# A nanobody against a Flavobacteriaceae TonB-dependent receptor

The target was a TonB-dependent receptor from a Flavobacteriaceae bacterium, possibly just one domain of it.

Target sequence: MKISTKTRMIIATCLILTASISYSQQLITGNILDDSGKQIAFASVIEPETSFGTTTNKKGEFTLNIKKLPTKVTISSLNHIQKTIVVNSTENITVILQNRKKKKSSKE

Starting nanobody (VHH, 113 residues): DVQLVESGGGLVQPGGSLRLSCAASESIISLYFMAWYRQGPGEQRELVAVISIEGEAQYADSVKGRFTISRDNAKNMVYLLMSNLRPEDTAVYYCNRNGIGPWGQGTQVTVSS

Co-folded model of the target and the binder:
């Protein structure tokens, strides 16, 4: 049975979509704490290579889809020093951010 | 993909005010935390303000008391009201879904005496 050009294009498109779905099956979970052990809400958890990411909830917890491991993940939050880590597995991770040192307020 | 377009930047004197706007192409912002970032010359992009889905706002210490983030989900808009501007606030400002997706062009804010 001959396959038309339009059918070949549709099949190729479907194959591209399924490959993309395969790469999105890995989940990384974790929580973000400050240097006193307090949970950090609303922290950004980004995979820099793809710019995909997520945000921690009020309990400092996150879930992030990753295409493949190992990968780099950058964690940032208001008033904390940004941290980039290498994630090697899908096991739950705990990341501790250091508080950014306060500068004196700029008064004249 | 949803497009976010920043506007409202400009040249302003120290102590001045600006209101930045972020227009979304879809009603996507009602489903996401939204944030403003800024990137000064030679610096890494810095998170400035975050607003939750419910409208709860948080700010970097460097801007607390001077900046106000808000959202208008009916208009697909996010705003950053900046007051008492200082030269160190000079940067390109970006709105984003908390760092997700490609970065747009941003809007330049220049605070100069």
């Amino acid at each position: 049975m001959k396959i038309s050009t339009k059918t070949r294009m549709i099949i190729a498109t479907c194959l591209i979509l399924t490959a993309s779905i395969s790469y999105s099956q890995q989940l990384i979970t974790g929580n973000i704490l400050d240097d006193s052990g307090k949970q950090i809400a609303f922290a950004s958890v980004i995979e820099p290579e793809t710019s995909f990411g997520t945000t921690t909830n009020k309990k400092g917890e996150f879930t992030l889809n990753i295409k493949k491991l190992p990968t780099k993940v950058t964690i940032s939050s208001l008033n904390h020093i940004q941290k980039t880590i290498v994630v090697n597995s899908t096991e739950n991770i705990t990341v501790i951010l250091q508080n950014r040192k306060k500068k004196k307020s700029s008064k004249e | 993909d949803v497009q976010l377009v920043e506007s409202g930047g400009g040249l302003v004197q120290p102590g001045g005010s600006l209101r930045l706007s972020c227009a979304a192409s879809e009603s996507i912002i009602s489903l996401y935390f939204m944030a403003w970032y800024r990137q000064g010359p030679g610096e890494q992009r810095e998170l400035v303000a975050v607003i939750s889905i419910e409208g709860e706002a948080q700010y970097a210490d460097s801007v607390k008391g001077r900046f106000t983030i808000s959202r208008d989900n009916a208009k697909n808009m996010v705003y950053l009201l900046m007051s008492n501007l200082r030269p160190e606030d000079t940067a390109v400002y970006y709105c984003n879904r908390n760092g997700i997706g490609p970065w747009g062009q941003g809007t330049q804010v220049t605070v100069s005496s």

The site spanned target strands carrying Phe42, Ser44, Ser51 and Thr55, and a loop containing Ser77, Leu78 and Asn79. Numbering runs sequentially along each chain, not by an antibody scheme.

All structures and binding changes here were predicted by computation, not observed in experiments. Each candidate was built from the running best and compared with it; mutations were always in the binder.

## CDR contacts around target Phe42

The first candidate was Val50Tyr + Ile100Asn. Val50 in CDR2 had packed on target Phe42 and Leu78, and Ile100 in CDR3 on target Gly53. The predicted consequence for complex formation was a loss. No reliable pose emerged, leaving the cause open, although asparagine would have been a poor substitute for isoleucine's nonpolar contact.

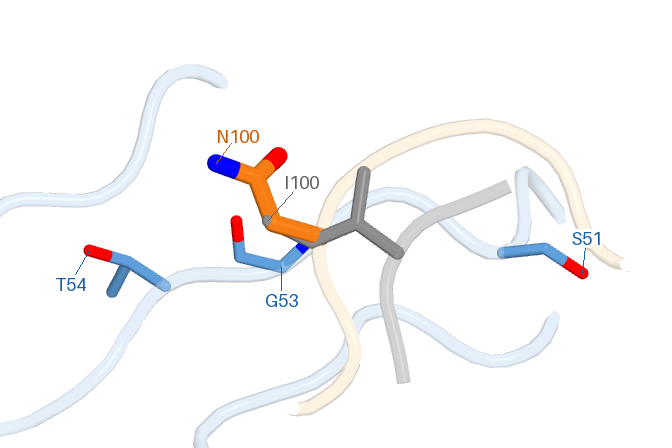
Ile100Asn near target Ser51, Gly53 and Thr54, with the old side chain gray, the new one orange and target residues blue. Here and below, any dashes link polar atoms that lie close in one sampled model; the text follows the consensus of the predictions, so the two can differ.

Phe33Pro + Gln58Lys changed two neighbors of target Phe42, in CDR1 and CDR2 respectively; Phe33 also lay against target Thr55. The pair made predicted binding weaker, and the binder could not be placed with confidence. Proline may have distorted the backbone, or lysine may have sat poorly on the target's ring.

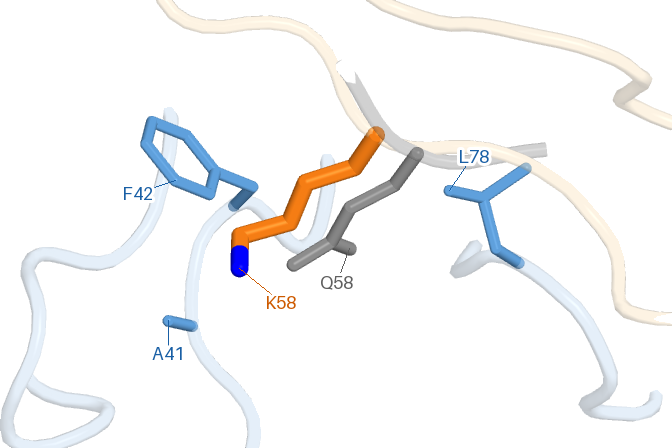
Gln58Lys beside target Ala41, Phe42 and Leu78.

Phe33Ala + Gly101Ile removed the ring touching target Phe42 and Thr55 and replaced a CDR3 glycine whose backbone hydrogen-bonded to that of target Ser51. Afterward, the computed affinity was lower and the pose uncertain. A branched side chain might have hindered that backbone pairing.

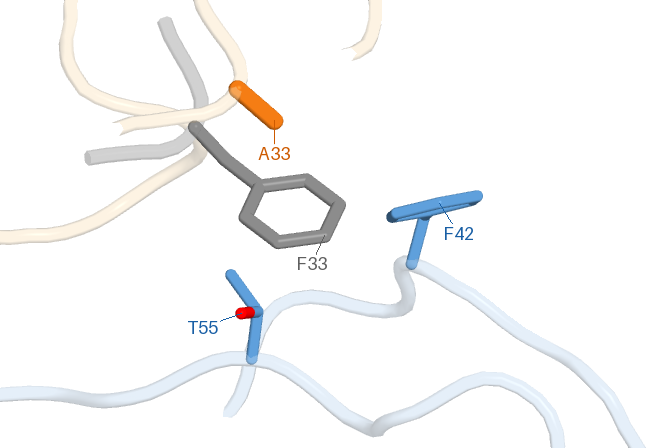
Phe33Ala with target Phe42 and Thr55.

Phe33Trp + Gln58Phe enlarged two residues that rested on target Phe42. Once they were introduced, the modelled interaction weakened. With no dependable pose, crowding by the larger rings was only a possible explanation.

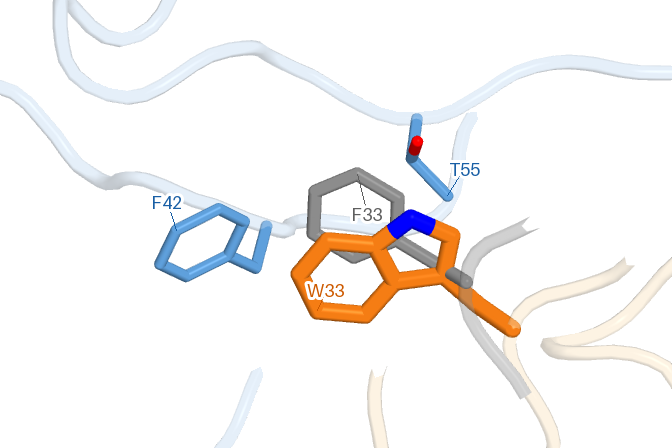
Phe33Trp next to target Phe42 and Thr55.

## CDR3 and the target strands

Glu54Asp + Asn98Tyr paired a CDR2 position lacking steady target contact with a CDR3 asparagine that hydrogen-bonded to target Thr55 and, through its own backbone, to target Ser44. With both applied, predicted binding went up sharply, and this candidate became the running best.

Tyr98 kept the backbone bond to Ser44, hydrogen-bonded to the backbone of target Phe42, and packed on target Ala43, Ser44 and Thr55. Binder Phe33 lost contact with Thr55, and binder Val50 and Ser52 with Phe42. Asp54 still had no steady partner, so tyrosine was the likelier cause, though it was not tested alone. Its ring could cover small side chains while its hydroxyl reached exposed backbone.

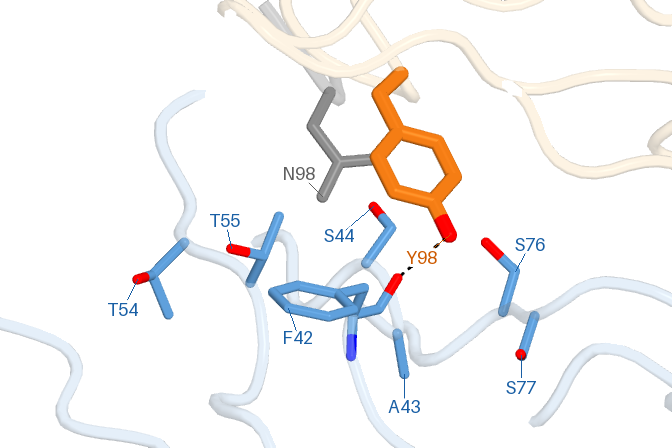
Asn98Tyr among target Phe42, Ala43, Ser44 and Thr55.

Val50Thr + Tyr98Ser put small hydroxyl-bearing residues in place of that tyrosine and of the valine touching target Leu78. In the model, this appeared to impair binding severely, and no trustworthy pose was found. Serine presumably lacked both the reach and the surface of tyrosine.

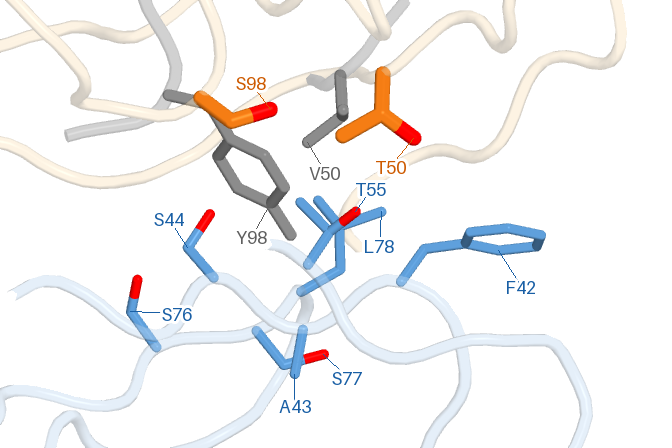
Tyr98Ser and Val50Thr with target Phe42, Ser44, Thr55 and Leu78.

Next came Phe33Leu + Ile100Pro. In the running best, Phe33 touched target Phe42 and Ile100 lay on target Ser51. The predicted result was a large loss, with the binder's placement unresolved. Proline's constrained backbone may have disturbed CDR3, but the two effects could not be separated.

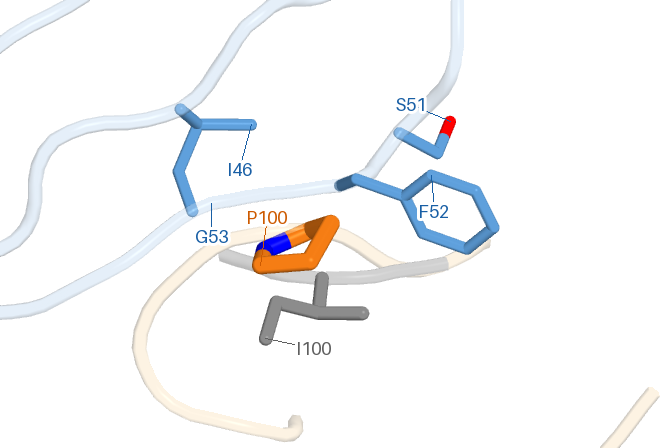
Ile100Pro, laid onto the earlier design's pose, near target Ile46, Ser51 and Gly53.

Leu31Phe + Gly99Ser altered a CDR1 leucine with no steady contact and a CDR3 glycine that grazed target Ile46. These mutations made computed binding weaker. Phe31 found no steady partner either, while Ser99 packed on target Thr54. The contacts did not explain the loss; the loop may have needed glycine's flexibility.

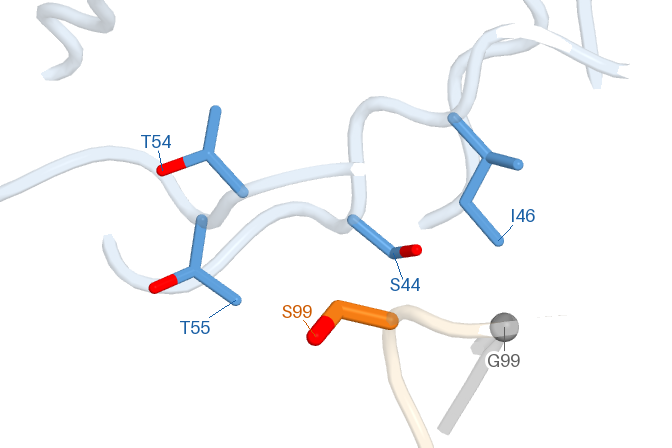
Gly99Ser, with the old binder laid onto the new pose, near target Ser44, Ile46 and Thr54.

Phe33Arg + Tyr98Thr replaced the ring on target Phe42 and the ring spanning target Ala43, Ser44 and Thr55. After these mutations, the predicted affinity was much lower, and no pose was convincing. Threonine was probably too short to stand in for tyrosine, and arginine brought charge to an uncharged patch.

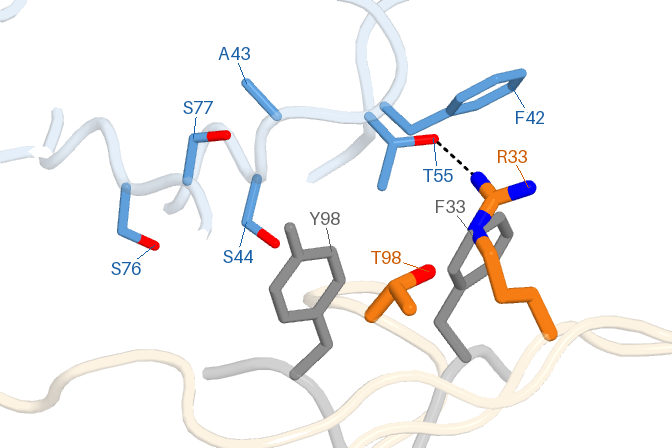
Tyr98Thr and Phe33Arg facing target Phe42, Ala43, Ser44 and Thr55.

## The margins near target Leu78 and Ile46

Ile29Val + Tyr59Ala trimmed a CDR1 residue without steady contact and a CDR2 tyrosine that only brushed target Leu78 and Asn79. With these in place, the modelled interaction strengthened, and both were carried forward.

Val29 still had no steady contact, and Ala59 just reached Leu78. Elsewhere, binder framework residue Tyr37 gained a hydrogen bond to target Ser76. Reduced bulk may have let the binder settle differently, but neither mutation's own contacts accounted for the gain.

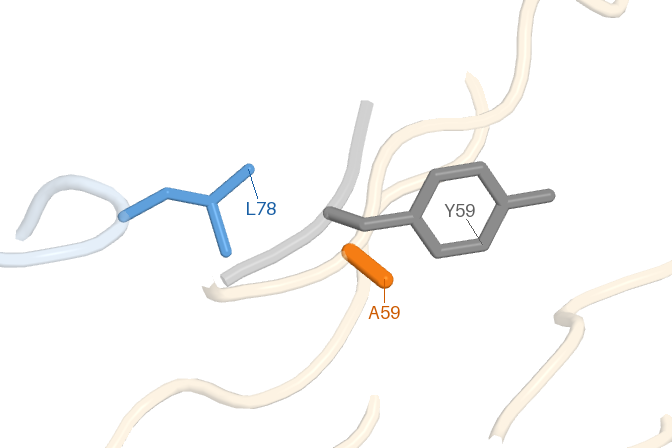
Tyr59Ala beside target Leu78.

Gly99His + Ile100Val changed the CDR3 residues that grazed target Ile46 and packed on target Ser51, respectively. With this pair, predicted binding went down steeply. His99 packed on target Ile46, Gly53 and Thr54 and hydrogen-bonded to the Thr54 backbone. However, Val100 only skimmed Ile46 and Ser51, and binder Tyr37 lost its bond to target Ser76. The added contacts may have come at the cost of the binder's overall fit.

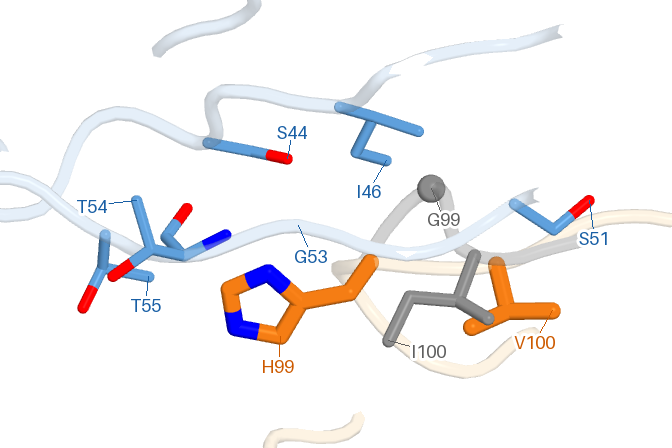
Gly99His and Ile100Val with target Ile46, Ser51, Gly53 and Thr54.

Phe33Ile + Gly99Leu replaced the phenylalanine, by now touching both target Phe42 and Thr55 again, and the glycine near target Ile46. The combination appeared to impair computed binding greatly. Ile33 retained only Phe42, and Leu99 made glancing contact with target Ile46 and Ser51. Binder Glu46 gained a salt bridge to target Arg100, but binder Tyr37 lost target Ser76 and binder Tyr98 lost target Ala43. Again, a side chain at 99 may have shifted the binder.

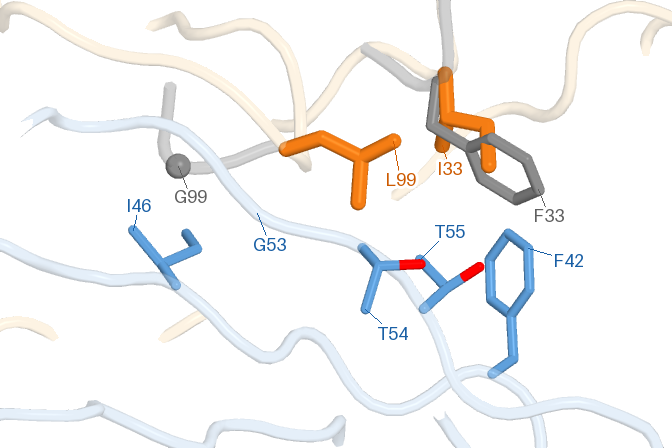
Gly99Leu and Phe33Ile, with the old binder laid onto the new pose, near target Phe42, Ile46 and Thr55.

## The patch from target Phe42 to Thr55

Tyr98Arg + Ile100Pro exchanged the tyrosine bonded to target Phe42 and Ser44 and the isoleucine on target Ser51. The predicted effect on complex formation was a large loss, without a credible pose. Flexible, charged arginine may have been unable to mimic the ring, and proline remained suspect too.

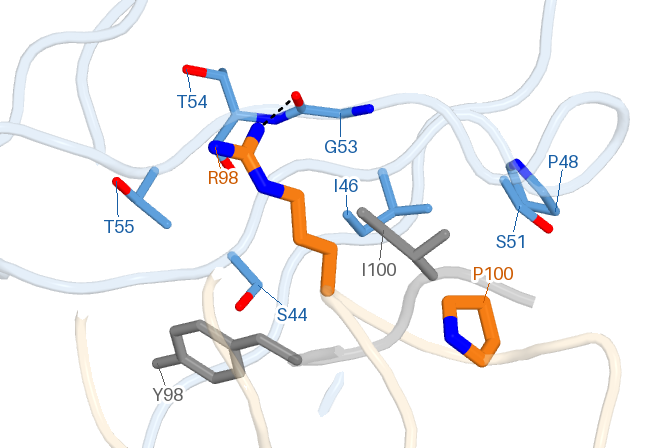
Tyr98Arg and Ile100Pro near target Ser44, Ile46, Ser51 and Thr55.

Ala59Trp + Tyr98Gln enlarged the alanine at the edge of target Leu78 and replaced the ring over target Ala43, Ser44 and Thr55. This made modelled binding far weaker. Trp59 merely brushed target Leu78 and Asn79. Gln98 kept both of tyrosine's hydrogen bonds but packed only on Ser44, suggesting that those bonds were insufficient without the ring. Binder Tyr37 also lost target Ser76, and binder Ile100 lost target Ser51.

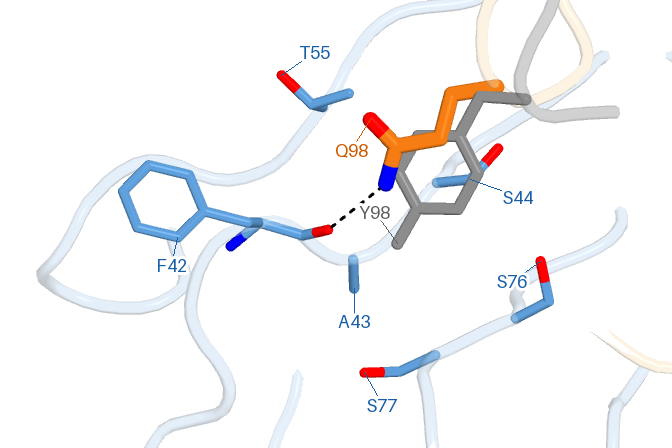
Tyr98Gln with target Phe42, Ala43, Ser44 and Thr55.

Tyr98Trp + Gly99Glu altered the same tyrosine and the adjacent glycine near target Ile46. Afterward, the expected affinity was much lower and the pose indeterminate. Tryptophan was bulkier and lacked the hydroxyl, while glutamate added charge and restricted the loop; either could have been responsible.

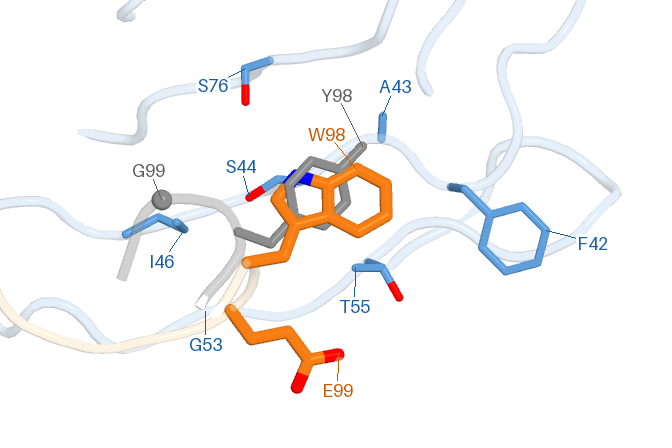
Tyr98Trp and Gly99Glu near target Phe42, Ser44, Ile46 and Thr55.

Phe33Asn + Val50Tyr shrank the residue on target Phe42 and Thr55 and enlarged the one on target Leu78. Once both were introduced, the predicted interaction strengthened, giving a new running best.

Asn33 packed on Phe42, and Tyr50 spanned Phe42 and Leu78. Binder Ser52 and Tyr98 also gained packing on Phe42, and binder Glu46 formed a salt bridge with target Arg100. Binder Glu43 lost its salt bridge to target Lys103, and Tyr98 its contact with target Ala43. The smaller residue at 33 may have made room for Tyr50, which had fared worse in the first candidate alongside Phe33, Asn98 and Asn100.

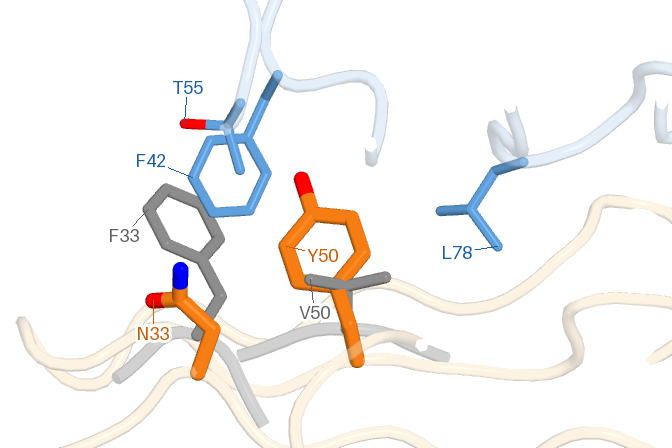
Phe33Asn and Val50Tyr with target Phe42, Thr55 and Leu78.

## The whole interface

That last candidate was the best overall, carrying Ile29Val + Phe33Asn + Val50Tyr + Glu54Asp + Tyr59Ala + Asn98Tyr. Its predicted binding was far stronger than the starting nanobody's, and its modelled interface was confident.

Final sequence: DVQLVESGGGLVQPGGSLRLSCAASESIVSLYNMAWYRQGPGEQRELVAYISIDGEAQAADSVKGRFTISRDNAKNMVYLLMSNLRPEDTAVYYCNRYGIGPWGQGTQVTVSS

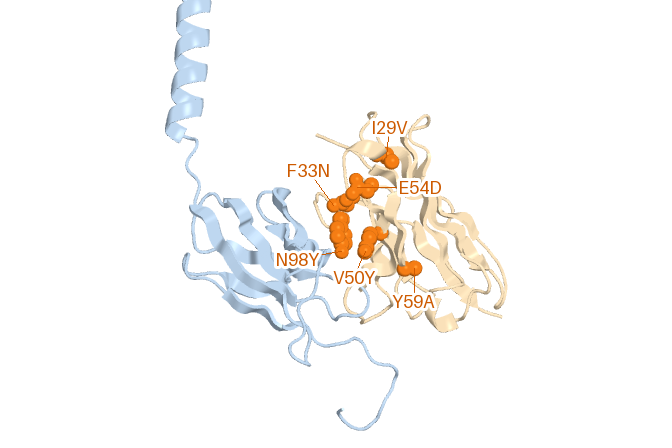
The final complex, with the target pale blue, the binder pale orange and side chains differing from the start as orange spheres.

The predictions favored tyrosine at binder position 98, combining ring packing on target Phe42, Ser44 and Thr55 with a hydrogen bond to the Phe42 backbone. They also favored surrounding Phe42 with binder Asn33, Tyr50 and Ser52, with Tyr50 extending to target Leu78. In CDR3, they preferred glycine at 99 and nonpolar isoleucine at 100, against target Ser51.

The binder's framework supplied the rest: hydrophobic Leu47 on target Ser77 and Leu78, hydrogen bonds from Tyr37 to target Ser76 and from Asp61 to target Asn79, and acidic Glu46 against target Arg100. These positions were never varied.

The predictions disfavored replacing binder Tyr98, adding a side chain at 99 or 101, and substituting Ile100, especially with proline. Position 33 seemed to depend on its surroundings, since every replacement except asparagine with Tyr50 accompanied a predicted loss. Because all mutations came in pairs, these preferences remained inferences about individual residues.